# Fitting a helical minibinder to RlpA

How does a small protein hold on to a surface made largely of loops, where acidic, basic and aromatic side chains lie close together? Polar groups that give up water need new partners, nonpolar groups need a close fit, and one binder has to supply both. That is the problem posed by this site on the bacterial protein RlpA, a probable endolytic peptidoglycan transglycosylase.

Here is the target sequence: MRTAALFFLVIVTGCATSAGDGANSTGGAKKSYSAKGQASYYADSLQGRKTASGESYDKKKLTAAHRELAFGTKVRVTNLANNETVTVRVNDRGPFAKERIIDVSRKAAETLDFVRQGHTDVRIEVID

And here is our starting minibinder, 63 residues long: SKLIKEFFNAKESAASKYEEMKKSGESSEEIREEYEDFFENMTKKYFKRMIKSGDLEEFLREL

Computed backbone of the complex, before any changes:
Amino acid sequence: MRTAALFFLVIVTGCATSAGDGANSTGGAKKSYSAKGQASYYADSLQGRKTASGESYDKKKLTAAHRELAFGTKVRVTNLANNETVTVRVNDRGPFAKERIIDVSRKAAETLDFVRQGHTDVRIEVID
Amino acid sequence: SKLIKEFFNAKESAASKYEEMKKSGESSEEIREEYEDFFENMTKKYFKRMIKSGDLEEFLREL
Repeated sequence: MRTAALFFLVIVTGCATSAGDGANSTGGAKKSYSAKGQASYYADSLQGRKTASGESYDKKKLTAAHRELAFGTKVRVTNLANNETVTVRVNDRGPFAKERIIDVSRKAAETLDFVRQGHTDVRIEVID
Repeated sequence: SKLIKEFFNAKESAASKYEEMKKSGESSEEIREEYEDFFENMTKKYFKRMIKSGDLEEFLREL
């Protein structure tokens, strides 16, 4: 109930180093980011709620939440269970569960064919 | 500022998702801890950006 005070203390510690396993590679040709993890999708009750970008969530659009990727970033998502793919645009922050790397719109989950399962293992790849 | 607005939008979006998990029965102590860790990390990153952009003083006035 007094969470505001705890967040005030966080300012002092500065940046902890991120975990060492970032998938950041800067090869010669193009910057690329690739990662594996679990995906989920937005509950329908979130339709119309404001995302971190200020855009409203629309279950019919191909969008996603990611912890760090800039808003507007295009990401190719591959469902590793069936090799289906979809490209989404990042417009929100999250997810917060550790095993999840991306939350996708309902439309994207339908395209990837994992709505019934609720979660699936994915690979994500940034597309310029 | 847009950066300050983005921070508050991100906070509200995460809170809405966490409340939805609680209503659906998917919340646990582990999920609560992960939510708190996410919020802490997000706040640190936005504060660094606000310091760099010169927005921190305005942010503090809005608290």

Every structure we discuss is computed, and every judgment about binding is inferred from those models, with no measurement behind it.

The binder meets the target mainly through two helices. Each variant makes one or two swaps in the working design, meaning the best binder so far, and replaces it only if predicted to bind better.

## The polar contacts of the two helices

We begin with Asn9→Glu + Lys48→Phe, and predicted affinity decreases sharply. Binder Asn9, on the first helix, rests against target Lys50 and Ala52, while binder Lys48, on the second, has no lasting partner. A glutamate near a lysine sounds attractive, yet the variant cannot be placed reliably on the target. With no trustworthy new contacts, we cannot say which swap is responsible.

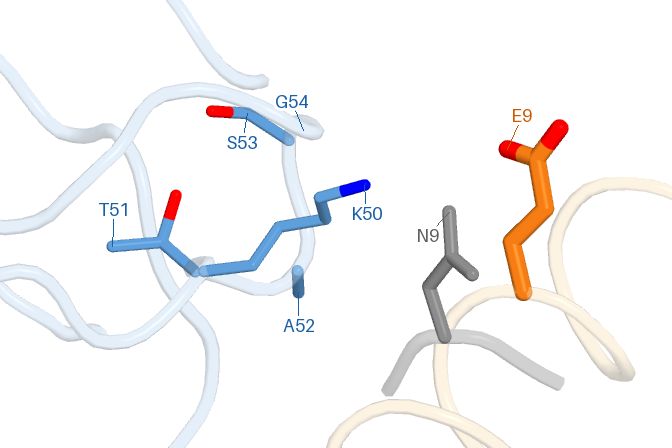
Asn9→Glu is shown near target Lys50, Thr51 and Ala52, with the old side chain gray, the new one orange and target residues blue. Here and below, any dashes link polar atoms that lie close in one sampled model; the text follows the consensus of the predictions, so the two can differ.

With Glu20→Ala + Glu34→Asp, the modelled interaction gets stronger. On the first helix, Glu20 touches target Ala43 and hydrogen-bonds to target Ser45; alanine trades these for a nonpolar contact with target Leu46. On the second helix, Asp34 keeps glutamate's contacts with target Ala97 and Lys98, including a hydrogen bond to the Lys98 backbone. It also adds a salt bridge to that lysine, although the like charge of target Glu99 remains nearby. Either new contact could explain the gain, and both swaps enter the working design.

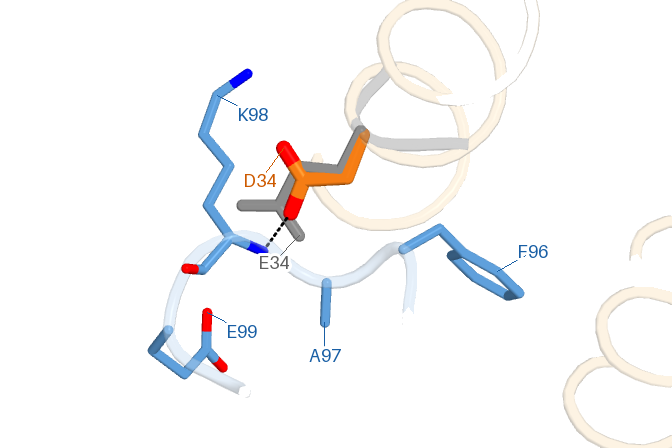
Glu34→Asp is shown beside target Phe96, Ala97, Lys98 and Glu99.

The variant Glu33→Asp + Tyr35→Arg is predicted to bind worse. Binder position 33 makes no consistent contact in either form, and position 35 lies against target Phe96 in both. Arginine can stack on a ring, but its charged group may be a poorer partner here than tyrosine's aromatic face.

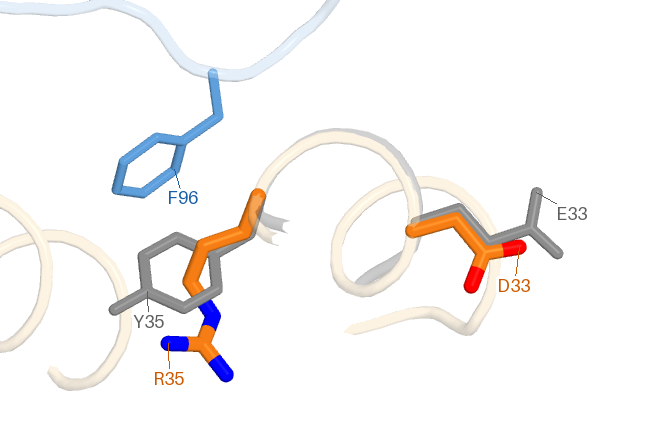
Tyr35→Arg and Glu33→Asp are shown with target Phe96.

Ser16→Trp + Asp34→Val brings a large predicted loss. Binder Ser16 hydrogen-bonds to target Arg49, whereas tryptophan only leans on it. Valine touches target Phe96 and Ala97 but gives up both the hydrogen bond and the salt bridge to target Lys98. The binder also shifts: its Ala14 and Lys17 reach target Phe96, its Tyr18 leaves that ring, and its Lys17 loses a hydrogen bond to target Tyr42. The new packing apparently fails to repay the lost polar contacts.

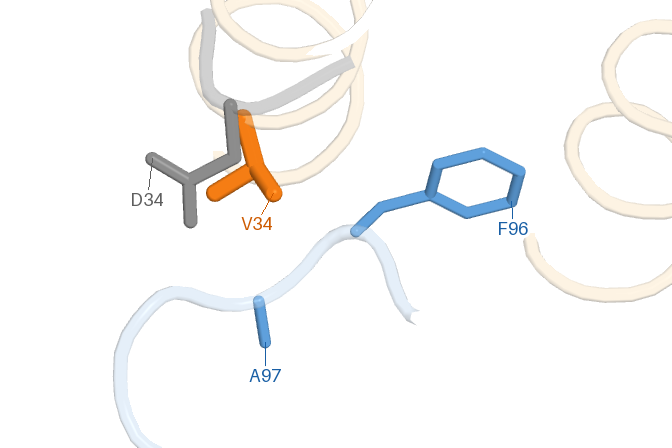
Asp34→Val is shown next to target Phe96 and Ala97.

For Lys23→Glu + Lys48→Arg, predicted affinity is essentially unchanged. Neither binder position engages the target steadily, before or after, which probably explains why even a charge reversal is tolerated. Binder Ala10 loses its contact with target Arg93 at no evident cost. The working design stays as it is.

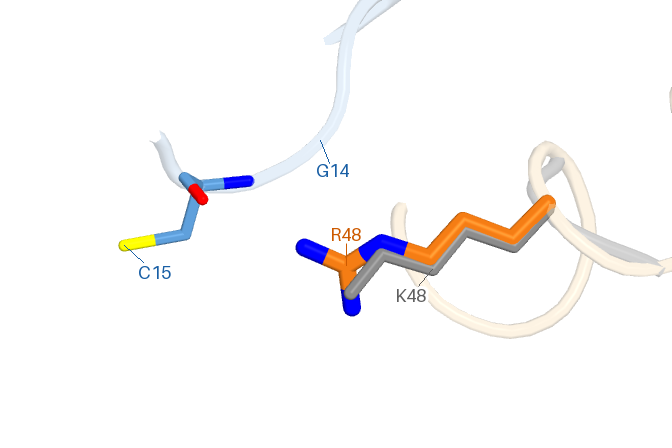
Lys48→Arg is shown with target Gly14 and Cys15.

The predicted effect of Ser16→Thr + Asp34→Gln is negative. Threonine retains a hydroxyl, but meets target Arg49 without serine's hydrogen bond. Glutamine preserves the hydrogen bond to the backbone of target Lys98 but, being neutral, cannot form the salt bridge. The binder moves, and its Ala20 parts from target Leu46. Even chemically similar side chains need not reproduce a polar contact.

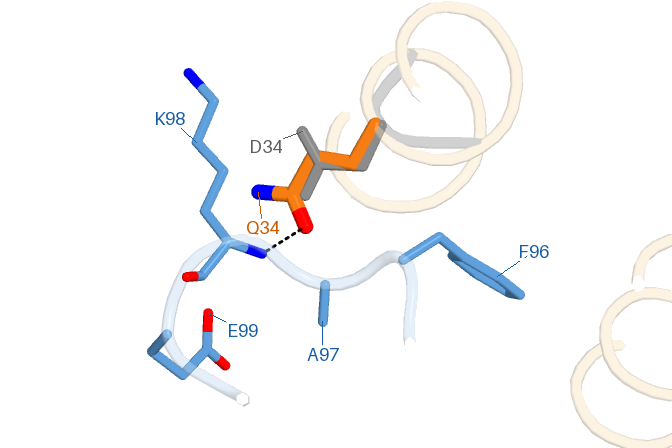
Asp34→Gln is shown alongside target Phe96 through Glu99.

## The first helix and the target's Asp92–Phe96 loop

After Glu6→Arg + Tyr18→Arg, the modelled interaction gets much weaker. Both positions lie on the binder's first helix, with Glu6 against target Phe71 and Tyr18 against target Phe96. The variant has no dependable docking arrangement. Added positive charge may be unwelcome at a site already rich in arginine and lysine, though the loss of an aromatic ring could matter too.

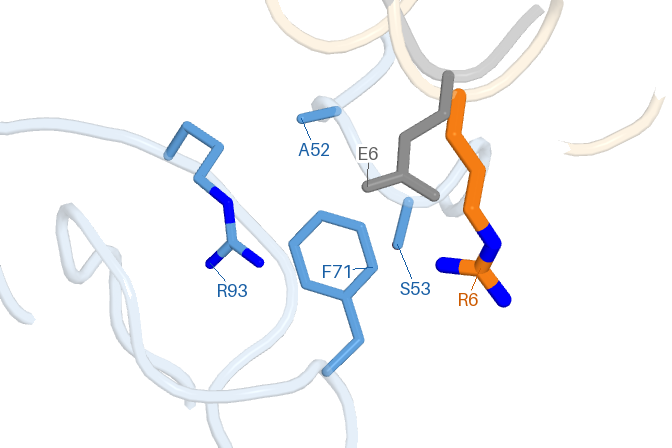
Glu6→Arg is shown near target Ala52, Ser53, Phe71 and Arg93.

Now a single swap, Ser13→Lys: predicted affinity decreases steeply. Binder Ser13 fits against target Thr51 and hydrogen-bonds to target Asp92. You might expect lysine to pair with that aspartate, but no convincing complex emerges. The likely reason is that a long side chain cannot fit where serine does. Besides, binder Lys17 already supplies a salt bridge to target Asp92.

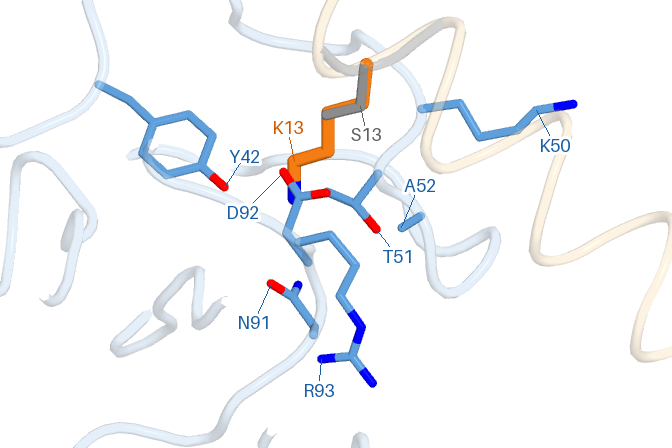
Ser13→Lys is shown among target residues including Tyr42, Thr51, Asp92 and Arg93.

Ser13→Lys + Ile31→Trp is also predicted to bind far worse. Binder Ile31, on the second helix, only grazes target Phe96 and Ala97, so a larger residue could in principle cover more of them. Again, however, the binder's placement is uncertain. Since Ser13→Lys alone produces a large predicted loss, we learn only that tryptophan does not rescue it.

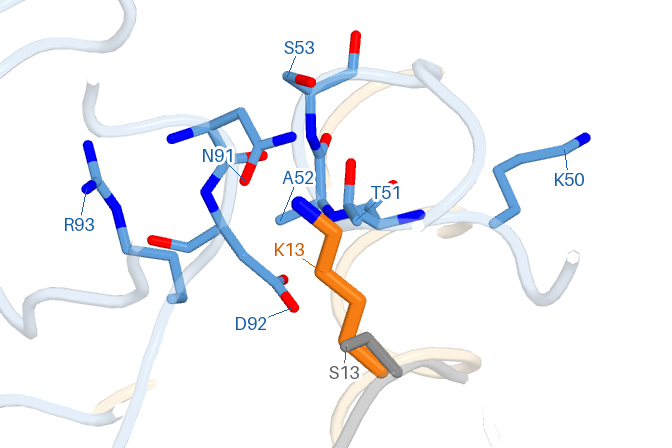
Ser13→Lys, from the double swap, is shown near target Thr51, Asn91, Asp92 and Arg93.

Met21→Phe + Phe38→Trp gives a predicted loss. Binder position 21 contacts target Phe96 with either side chain. On the second helix, Phe38 covers target Arg93, Gly94 and Phe96, and tryptophan keeps all three while also reaching target Arg67. The contacts alone do not explain the loss; perhaps the bulkier rings fit less comfortably around this loop.

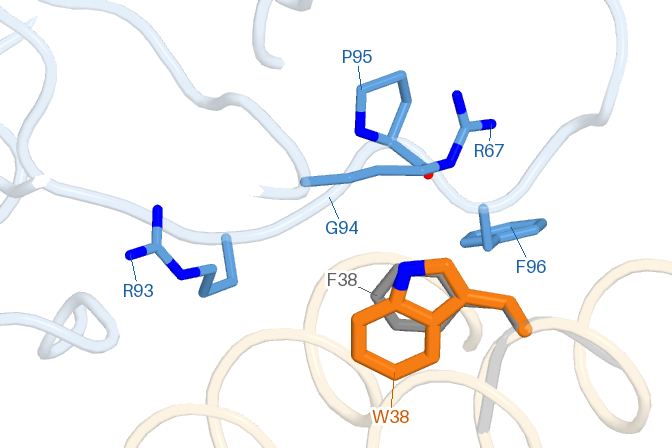
Phe38→Trp is shown with target Arg67 and the stretch from Arg93 to Phe96.

## The second helix and the flanks of the site

Glu40→Lys leaves the modelled interaction about as strong as before. In the working design, this second-helix position has no regular partner on the target, and lysine finds none either. The charge reversal is tolerated but not carried forward.

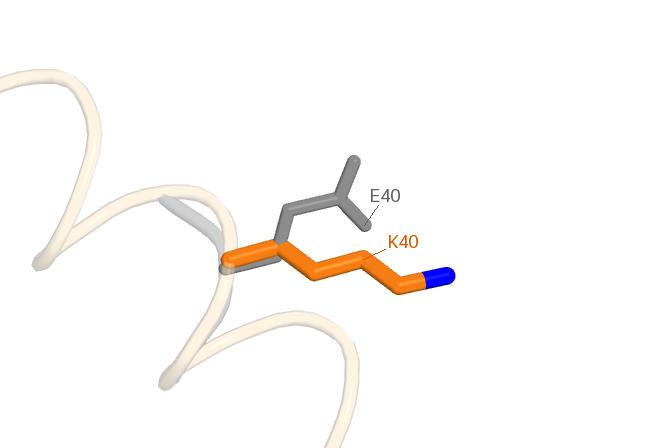
Glu40→Lys is shown with no target residue close enough to draw.

With Glu6→Asp + Tyr46→Ser, the predicted effect is strongly negative. Binder Glu6 rests on target Phe71, and binder Tyr46 just brushes target Arg93. Both swaps shorten a side chain, and the variant settles into no reliable position. Reach may matter at either site, or tyrosine may support the binder's own fold, but this pair cannot separate those possibilities.

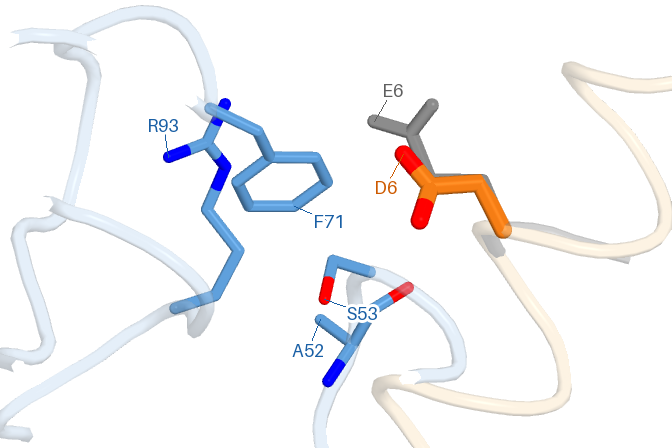
Glu6→Asp is shown near target Ala52, Ser53, Phe71 and Arg93.

Predicted affinity decreases greatly with Asp34→Arg + Glu40→Arg. The variant yields no credible bound arrangement, so we reason from the old contacts. Binder Asp34 pairs with target Lys98, and arginine would put like charges together there. Position 40, which has no steady partner, has already tolerated lysine. That makes position 34 the likelier cause, without isolating it.

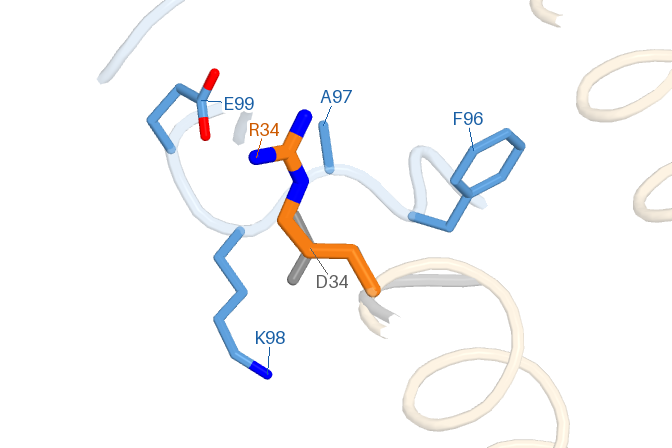
Asp34→Arg is shown beside target Phe96, Ala97, Lys98 and Glu99.

Tyr35→Asn, on its own, causes a large predicted loss. Tyrosine lies against target Phe96, which the small, polar asparagine scarcely reaches. As the binder shifts, its Lys17 meets that ring but loses the hydrogen bond to target Tyr42, and its Asp34 loses the salt bridge to target Lys98. We can infer that a large side chain at position 35 both covers the phenylalanine and helps keep other contacts aligned.

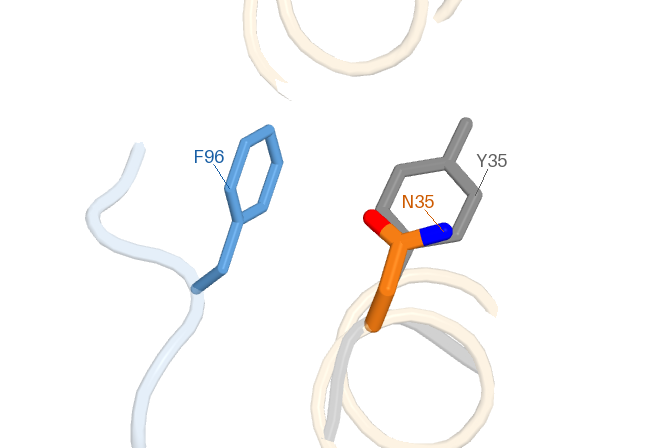
Tyr35→Asn is shown with target Phe96.

For Lys45→Met, predicted affinity increases. Binder Lys45 forms a salt bridge with target Glu68, and methionine replaces it with simple packing against the same residue. An exposed salt bridge often earns little, because both charges are already well served by water.

The binder also repositions. Its Glu12 gains a salt bridge to target Lys50, its Ala14 meets target Phe96, and its Lys17 meets target Leu46. In exchange, Lys17 loses the hydrogen bond to target Tyr42, and binder Asp34 loses its packing and backbone hydrogen bond with target Lys98. The benefit may therefore come from the new fit as a whole. Met45 joins the working design.

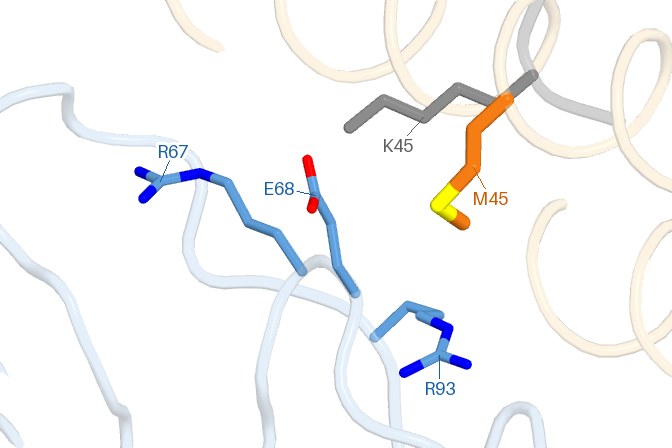
Lys45→Met is shown near target Arg67, Glu68 and Arg93.

## The rim of the interface and the surroundings of target Phe96

Tyr18→Ser + Arg49→Thr makes the modelled interaction much weaker. By now binder Tyr18 only skims target Phe96, as does the serine replacing it. The binder's Arg49 hydrogen-bonds to the backbone of target Glu68, despite lying near the positive target Arg93, and threonine makes no lasting contact. Losing that bond is a plausible cause, though tyrosine might also support the binder's helices. The binder shifts, and its Lys17 regains the hydrogen bond to target Tyr42 without offsetting the loss.

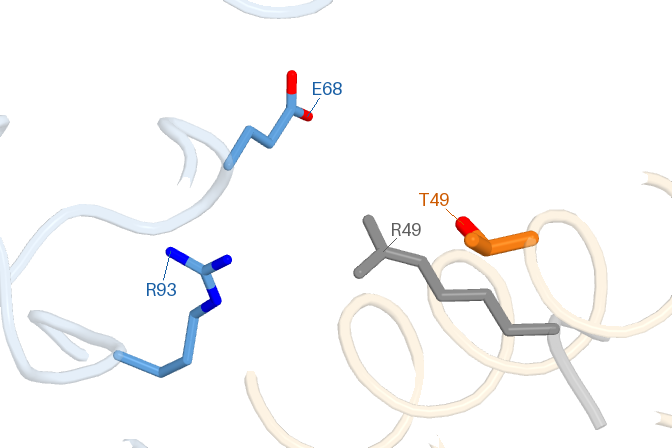
The binder swap Arg49→Thr is shown with target Glu68 and Arg93.

Ser27→Asn + Phe47→Ile is predicted to bind better. Binder position 27 is in the loop between the two helices, position 47 is on the second helix, and neither holds a steady target contact before or after. The hydrogen bond from binder Lys17 to target Tyr42 returns, but it also returned in the preceding variant, so it is an incomplete explanation. An indirect effect on the binder's shape is possible. Both swaps are carried forward.

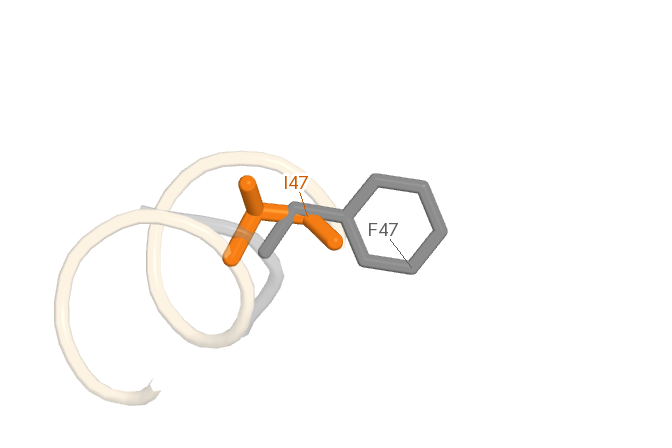
Phe47→Ile is shown with no target residue near enough to include.

With Glu6→Gly + Tyr35→Met, predicted affinity decreases. Glycine gives up the contact with target Phe71, only just reaches target Ala52, and generally makes a helix less stable. Methionine maintains contact with target Phe96 but lacks tyrosine's flat ring. The binder shifts, and either swap could contribute to the loss.

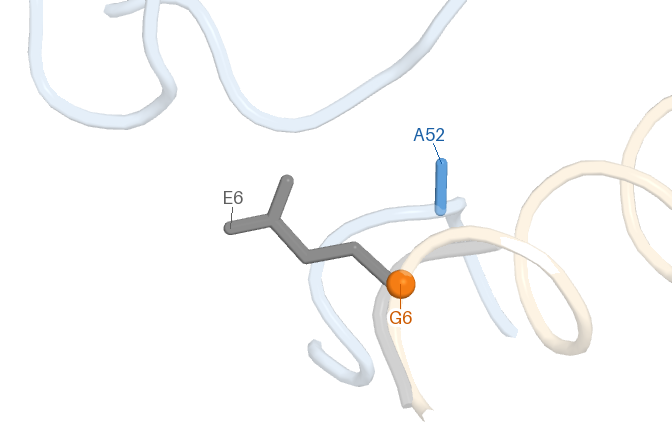
Glu6→Gly is shown near target Ala52.

## The whole interface

The best design overall carries Glu20→Ala + Ser27→Asn + Glu34→Asp + Lys45→Met + Phe47→Ile. It is predicted to bind far better than the starting design, and its interface is modelled with confidence.

Its sequence is: SKLIKEFFNAKESAASKYEAMKKSGENSEEIREDYEDFFENMTKMYIKRMIKSGDLEEFLREL

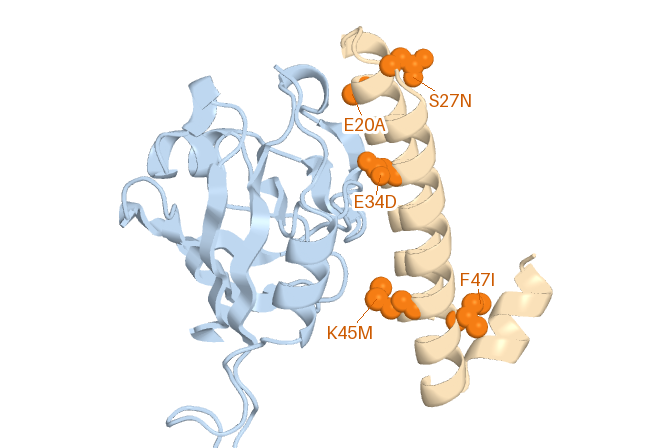
The whole final complex is shown with the target pale blue, the binder pale orange and the side chains that differ from the start as orange spheres.

So what does this target want? The predictions favor a nonpolar, partly aromatic surround for target Phe96, supplied by binder Ala14, Met21, Tyr35 and Phe38. Tyrosine at position 35 has the clearest support, since a single swap to asparagine brings a large predicted loss. Enlarging positions 21 and 38 together is also disfavored.

Next to that patch, the predictions favor closely fitted polar groups. A small serine at binder position 13 hydrogen-bonds to target Asp92. Binder Lys17, which no variant tests directly, links target Asp92, Tyr42 and the backbone of Arg93.

Around the edges, the favored design has methionine at position 45 against target Arg67 and Glu68, a choice supported by a single swap. Evidence from paired swaps also points to arginine at 49 for the backbone of target Glu68, glutamate at 6 against target Phe71, and alanine at 20 against target Leu46. An acidic side chain near target Lys98 appears useful too, although in the final model binder Asp37 makes that salt bridge while binder Asp34 rests on target Phe96 and Ala97.

The predictions argue against lysine at binder position 13 and a small polar residue at 35. With less certainty about individual swaps, they also argue against shortening positions 6, 18, 46 or 49 and against removing the negative charge at 34. Charge reversals at positions 23 and 40, which lack steady target partners, make little predicted difference. Within the interface, a side chain needs the size and reach to fit as well as a suitable charge.